# Side-chain swaps in a minibinder against thymidylate kinase

The binder covers a patch of thymidylate kinase made of an alanine-rich helix, the loop that follows it and the start of the next helix. Small and aliphatic side chains line this surface, with acidic residues around its edges. The 65-residue minibinder faces it mainly through helix 1, helix 2 and an N-terminal loop. All structures and outcomes here are computed predictions, and none comes from a laboratory measurement.

Target sequence: MSKGFLVSLEGPEGAGKTSVLEALLPILEEKGVEVLTTREPGGVLIGEKIREVILDPSHTQMDAKTELLLYIASRRQHLVEKVLPALEAGKLVIMDRFIDSSVAYQGFGRGLDIEAIDWLNQFATDGLKPDLTLYFDIEVEEGLARIAANSDREVNRLDLEGLDLHKKVRQGYLSLLDKEGNRIVKIDASLPLEQVVETTKAVLFDGMGLAK

Starting binder: MSIDRRERVEQLRAVVEYVERHAERYSDEQLRRIREQFRQWYRYAPGGTEADEEEFQELLRRLER

Backbone model:
């Protein structure tokens, strides 16, 4: 690639985003693609400290606007320290969550004003959007069953939320697909992992212009 | 917002109903892990009534099938 390419991964916990990424990284390496993987909130020291505040299960009193502003702050620092330099170096950057998470979780999930969230994202990112967003879709109940079956997962404050929040979040992602269908591609994460990996690979390589 | 034992029952009920509709997707080992994880989540969750406990145990029994 002669220019950086920004990919975000979206979807609920339990959808398999991490497993799919782990399967794709060797394939990308074989193709000679320089890849940076990172995550939000977090990704850099300041961002990881903000993540600790956001996700601490003991912070039961956290206001929804406080939650949003902390995500936005983490996002800005992560971009300037890590993501933008990698894009300028011509790398493929794969982010686990980005601007669409704020719309889905704080907007649709928490009921905050979507227009305000869009303004904050625009402000924090100077208008940067992913070139491609991979939305890993799964029914909330299946995602929860997968989380419950996986004893190695760390529990965070969002994992402690009820079904109502997670269903609203899924509605938010589906709404974003309608609005941003030229950028956001739905991946059916209910399929066997190998099929999800192949579908994701095809979409990613097509978006990047890589030979399969 | 803290999740209490009533909400854990609601989560388990949704999972049980989903598993029953898609029984072919779940092995006995996966069902055991789901039961164990929900027991831990419930044990450490605040609140709950005797009715919540009874419904929780009945839902766990449904996962044994």
């Amino acid at each position: 690639m002669s220019k950086g390419f920004l990919v975000s991964l979206e979807g609920p916990e339990g959808a398999g985003k991490t497993s799919v990424l782990e399967a794709l990284l060797p394939i990308l390496e074989e193709k000679g693609v320089e890849v940076l993987t990172t995550r939000e909130p977090g990704g850099v020291l300041i961002g990881e400290k903000i993540r600790e505040v956001i996700l601490d299960p003991s912070h039961t009193q956290m206001d929804a606007k406080t939650e949003l502003l902390l995500y936005i702050a983490s996002r800005r620092q992560h971009l300037v320290e890590k993501v933008l330099p990698a894009l300028e170096a011509g790398k493929l950057v794969i982010m686990d969550r980005f601007i669409d998470s704020s719309v889905a979780y704080q907007g649709f999930g928490r009921g905050l004003d979507i227009e305000a969230i869009d303004w904050l994202n625009q402000f924090a990112t100077d208008g940067l959007k992913p070139d491609l967003t991979l939305y890993f879709d799964i029914e909330v109940e299946e995602g929860l069953a997968r989380i419950a079956a996986n004893s190695d997962r760390e529990v965070n404050r969002l994992d402690l939320e009820g079904l109502d929040l997670h269903k609203k979040v899924r509605q938010g992602y589906l709404s974003l697909l309608d609005k941003e269908g030229n950028r956001i591609v739905k991946i059916d994460a209910s399929l066997p992992l190998e099929q999800v990996v192949e579908t994701t690979k095809a979409v990613l390589f097509d978006g990047m212009g890589l030979a399969k | 917002m803290s999740i209490d034992r009533r909400e854990r029952v609601e989560q388990l009920r949704a999972v049980v109903e989903y598993v029953e509709r898609h029984a072919e997707r779940y092995s006995d080992e996966q069902l055991r892990r789901i039961r164990e994880q929900f027991r831990q989540w419930y044990r450490y969750a605040p609140g709950g009534t005797e009715a919540d406990e009874e419904e929780f145990q009945e839902l766990l029994r449904r996962l044994e099938r």

Each variant makes one swap in the binder and is compared with the incumbent, the best design up to that point.

## Helix 2 and the N-terminal loop

Q37K replaces a helix 2 glutamine that rests against target A148. The swap is likely an improvement in predicted binding, and the variant becomes the incumbent. Lysine keeps that contact and adds a hydrogen bond to the backbone of target S151, while binder I3 picks up target G162. The longer side chain probably helps by carrying a donor as far as the target's loop.

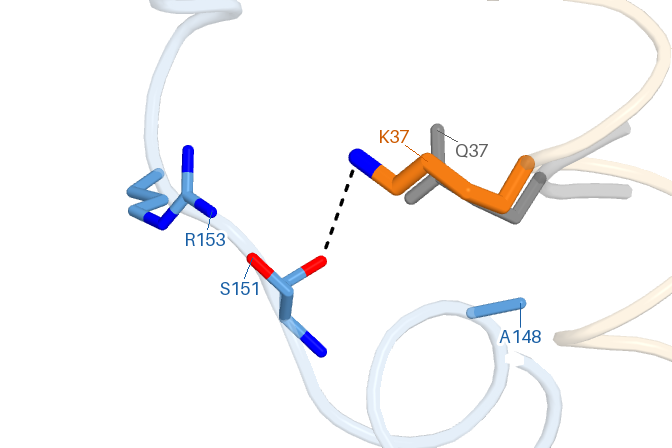
Q37K beside target A148, S151 and R153, with the old side chain in gray, the new one in orange and target residues in blue. In every panel, a dashed line is a polar contact in that particular model; only those that persist from model to model count as bonds in the text.

S2I changes a serine in the N-terminal loop that touches target L160. It seems to leave predicted affinity intact, so the incumbent stays. Isoleucine reaches target T60 as well as L160, but a contact so near the chain's end may be too mobile to matter.

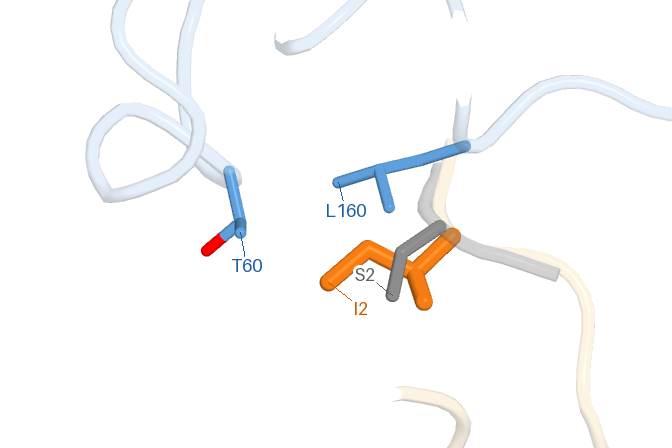
S2I with target T60 and L160.

I34L alters a helix 2 isoleucine seated against target A148 and A149. It is expected to weaken binding and is dropped. Leucine extends to target A145, and binder R33 forms a salt bridge with target D152. These gains do not explain the loss; leucine's forked end may fit the shallow alanine surface poorly.

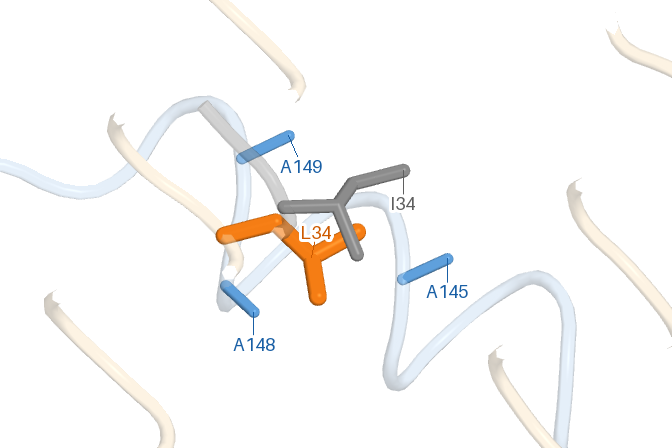
I34L with target A145, A148 and A149.

I34M puts methionine in place of the same isoleucine, against target A148 and A149. This is likely a gain in predicted binding, and it is carried forward with Q37K. Methionine also reaches A145, and binder R33 bridges to target D152 and hydrogen-bonds to the backbone of A149 and N150. Leucine produces the A145 contact and the bridge too, so neither accounts for the gain alone. A flexible, unbranched chain may settle over the alanines better than either branched one.

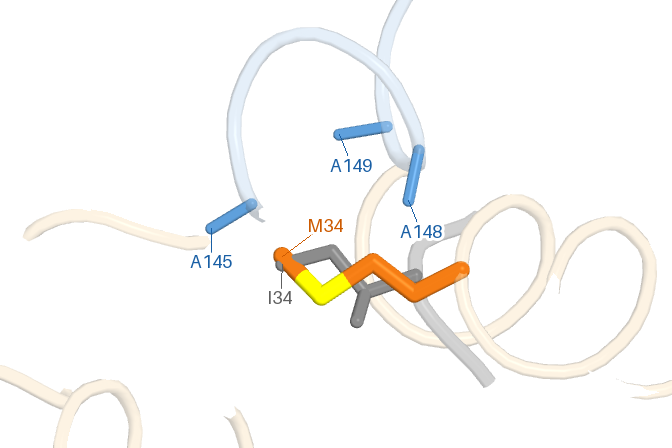
I34M with target A145, A148 and A149.

## The polar rim

Y18F removes the hydroxyl from a helix 1 tyrosine that lies against target E141 and E142 and hydrogen-bonds to E142. Predicted affinity seems unchanged, and tyrosine stays. The hydrogen bond goes but the ring keeps its contacts, suggesting that the exposed hydroxyl adds little.

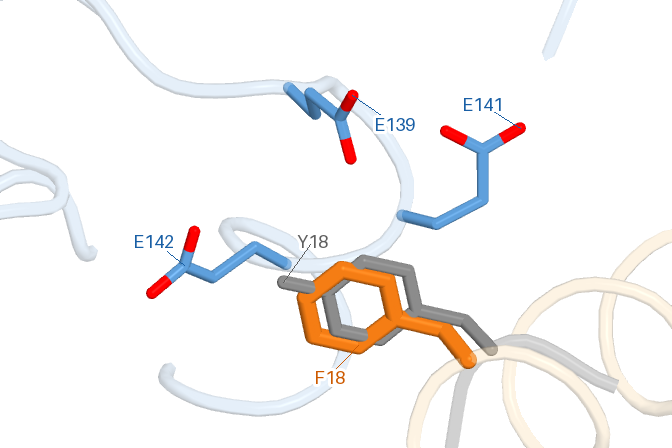
Y18F with target E139, E141 and E142.

R33Y replaces the helix 2 arginine that bonds to the backbone of target A149 and N150 and pairs with D152. It is expected to leave binding as is and is not adopted. Tyrosine gives up these polar bonds and lies against target A149 and S151, while binder R8 shifts its hydrogen bond from target D159 to L160. Either the ring compensates or the arginine's bonds are worth little.

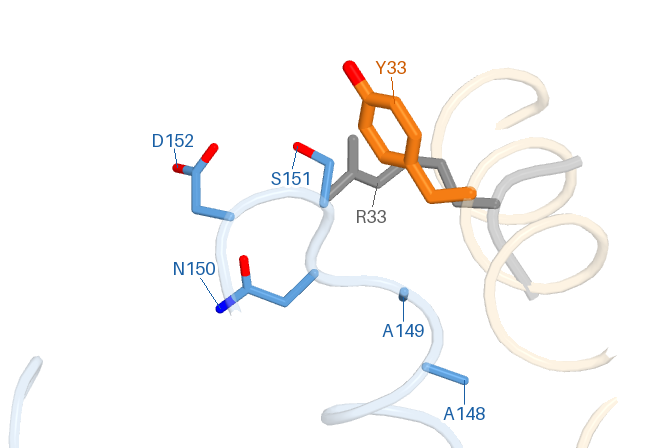
R33Y with target A148, A149, N150, S151 and D152.

E10D shortens a helix 1 glutamate that only grazes target L163. The predicted result is a wash, so the incumbent stands. Aspartate is just as peripheral. Binder R33 loses its hydrogen bonds to the target backbone, further suggesting that they are dispensable.

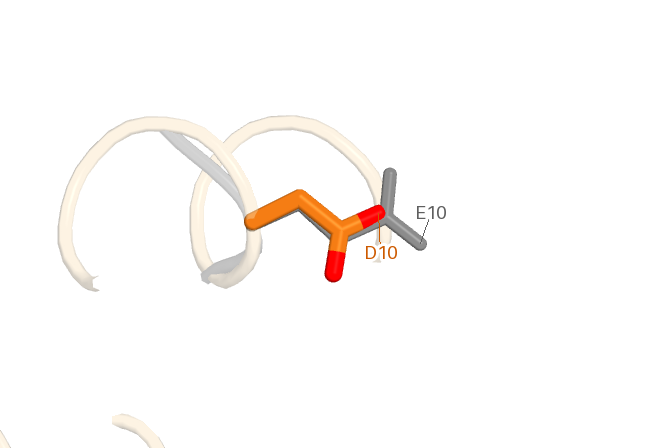
E10D, with no target residue close enough to be drawn.

## The target's loop and the adjoining helix face

Y44K exchanges a helix 2 tyrosine that contacts target V155 and L160. The swap seems to enhance predicted affinity and joins Q37K and I34M in the incumbent. Lysine keeps only V155, which binder Q40 no longer touches, so the contacts do not explain the gain. A positive charge may suit a region that includes target D159 and E161, although no salt bridge appears.

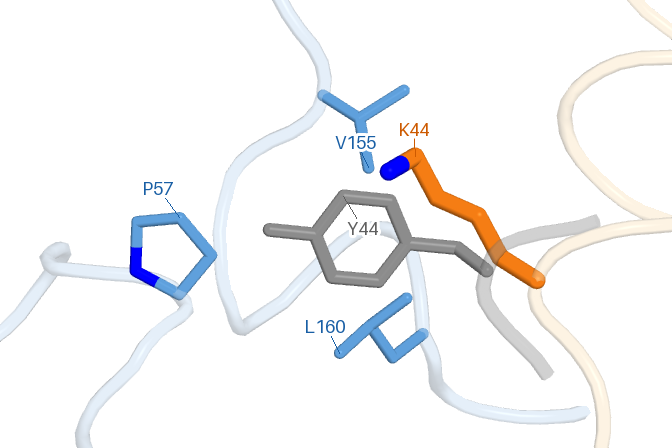
Y44K with target P57, V155 and L160.

V15I enlarges a helix 1 valine that sits against target L144 and A145. Binding is expected to stay about the same, and valine remains. Isoleucine meets the same residues, while binder R8 bonds to the backbone of target E161 and binder W41 reaches target V155. The site apparently has room for the extra carbon without benefiting from it.

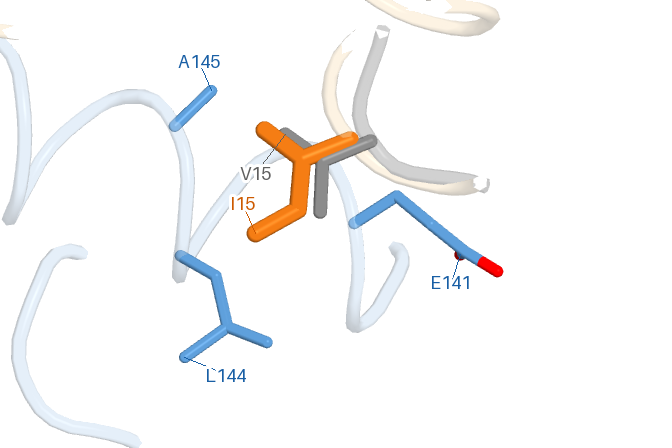
V15I with target E141, L144 and A145.

R8I replaces a helix 1 arginine in light contact with target D159, L160 and E161. It is likely a setback for predicted binding and is discarded. Isoleucine makes no lasting contact with the target, and the contacts of binder I3 and E7 rearrange. As at position 44, a long, positive side chain may favor this acidic stretch even without a fixed partner.

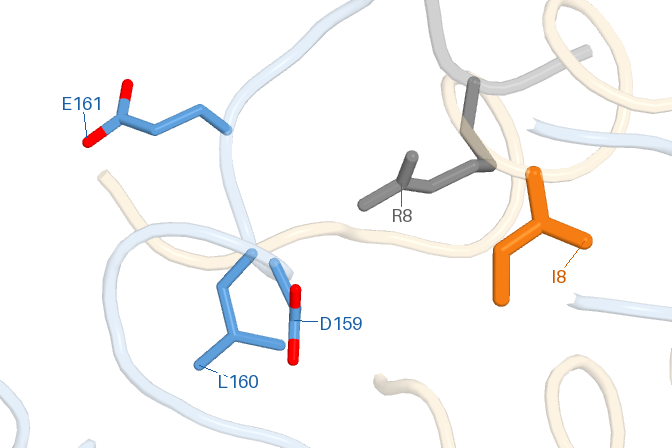
R8I with target D159, L160 and E161.

S2M returns to the N-terminal serine, which now only brushes target L160. It seems to leave predicted affinity where it is, and serine stays. Methionine lies more fully against L160, but as with isoleucine, added hydrophobic contact at this probably flexible end brings no clear benefit.

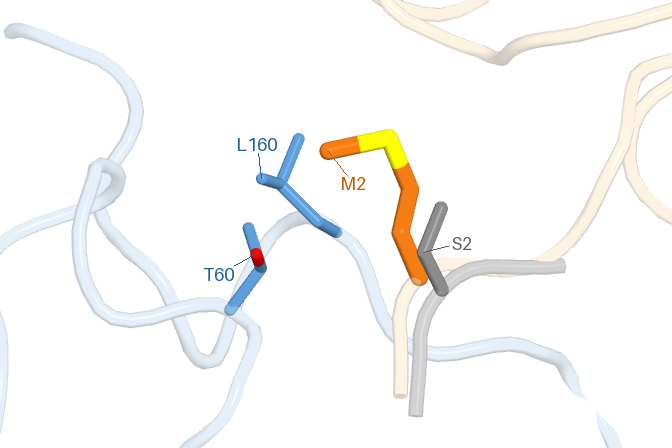
S2M with target T60 and L160.

F38I changes a helix 2 phenylalanine that covers target A148. It is expected to weaken binding and is not kept. Isoleucine scarcely reaches the alanine. Because alanine projects so little, the binder probably has to supply the bulk that closes the gap.

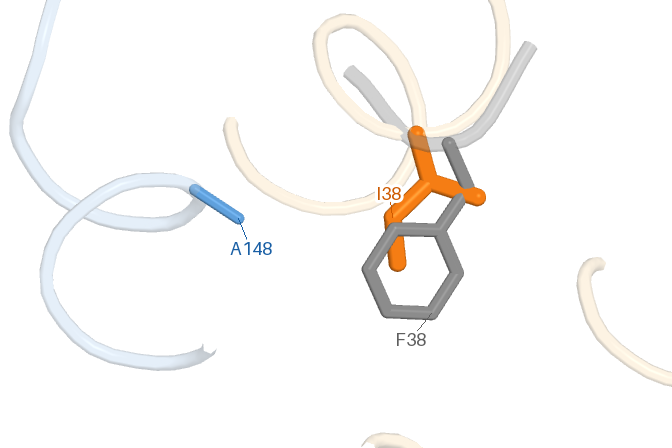
F38I with target A148.

Q11K replaces a helix 1 glutamine lying against target L144 and L163. The predicted effect is a setback, and glutamine is retained. Lysine keeps those contacts, adds target G162 and hydrogen-bonds to the backbone of D159 and E161, while binder M34 loses target A145. The cost of holding a charge between leucines, or a shift in the binder's seating, may outweigh the new bonds.

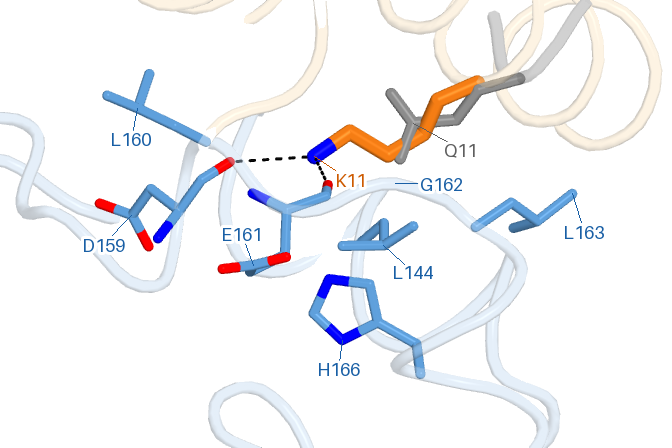
Q11K with target L144, D159, L160, E161, G162, L163 and H166.

K44E reverses the charge of the helix 2 lysine that touches target V155. It seems to diminish predicted affinity, so lysine stays. Glutamate holds no stable contact with the target, though binder F38 and W41 gain target L144. Lysine thus outperforms both a neutral and a negative residue here, consistent with a preference for positive charge.

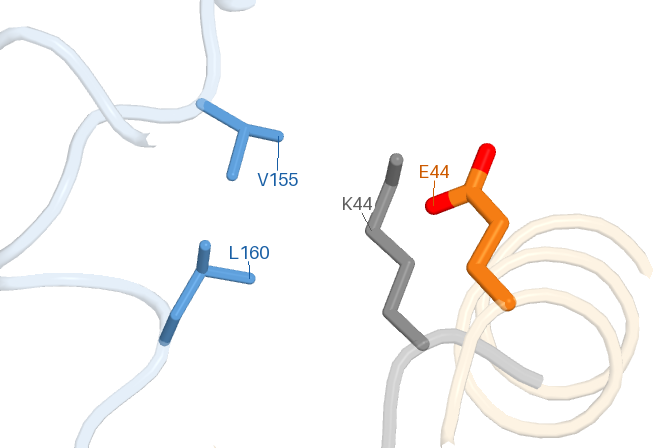
K44E with target V155 and L160.

## Around target A145

Y26F removes the hydroxyl from a tyrosine in the loop between helices 1 and 2, where it rests on target A145. It is expected to leave binding as is, and the incumbent holds. Phenylalanine makes the same contact, so the ring appears to be the relevant part.

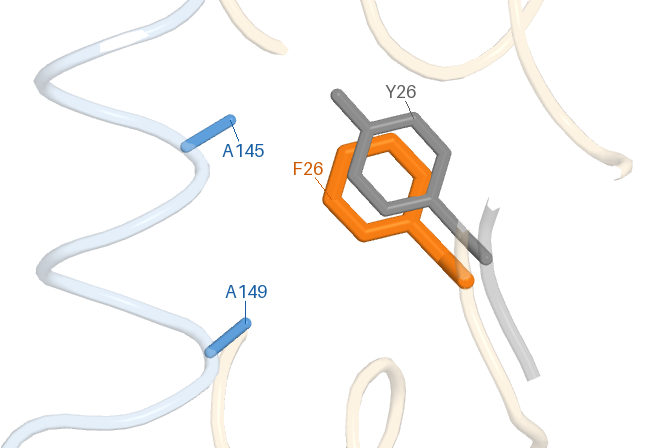
Y26F with target A145 and A149.

V19F enlarges a helix 1 valine at the edge of contact with target A145. It is likely a large setback for predicted binding and is rejected. The ring finds no consistent target contact, while binder Q11 loses target L163 and binder F38 gains target L144. These changes do not account for so large a loss; the ring may crowd the binder's own helices and distort the binding face.

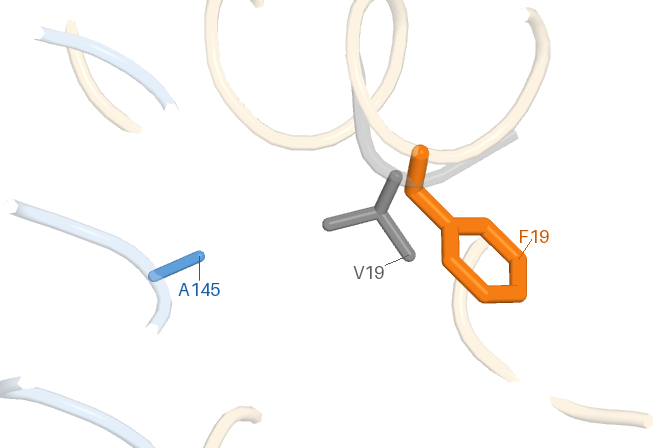
V19F with target A145.

## What the target favors

The best design overall is I34M + Q37K + Y44K. Its predicted binding is far better than that of the starting design, and its interface is modelled with confidence.

Final binder: MSIDRRERVEQLRAVVEYVERHAERYSDEQLRRMREKFRQWYRKAPGGTEADEEEFQELLRRLER

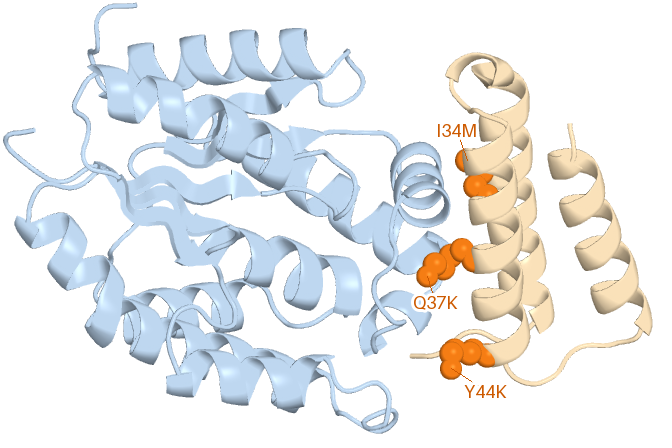
The final complex, with the target in pale blue, the binder in pale orange and the side chains that differ from the start as orange spheres.

The predictions favor close hydrophobic cover of target L144, A145, I147 and A148. Binder V15, Y26, M34, F38 and W41 provide it, though W41 is untested. Position 34 does best with flexible methionine and position 38 with an aromatic ring. Position 15 accepts valine or isoleucine, and positions 18 and 26 accept either tyrosine or phenylalanine.

Along the target's loop, the predictions favor long, positive side chains: lysine at binder positions 37 and 44 and arginine at 8. That preference stops at position 11, where neutral glutamine does better between the target's leucines. Positions 2, 10 and 33 tolerate the swaps tried without gaining from them.

The swaps to avoid, by prediction, are leucine at 34, isoleucine at 8 or 38, lysine at 11, glutamate at 44 and, above all, a bulky ring at 19. Added contacts alone are a poor guide on this surface, where fit and the placement of charge appear to matter more.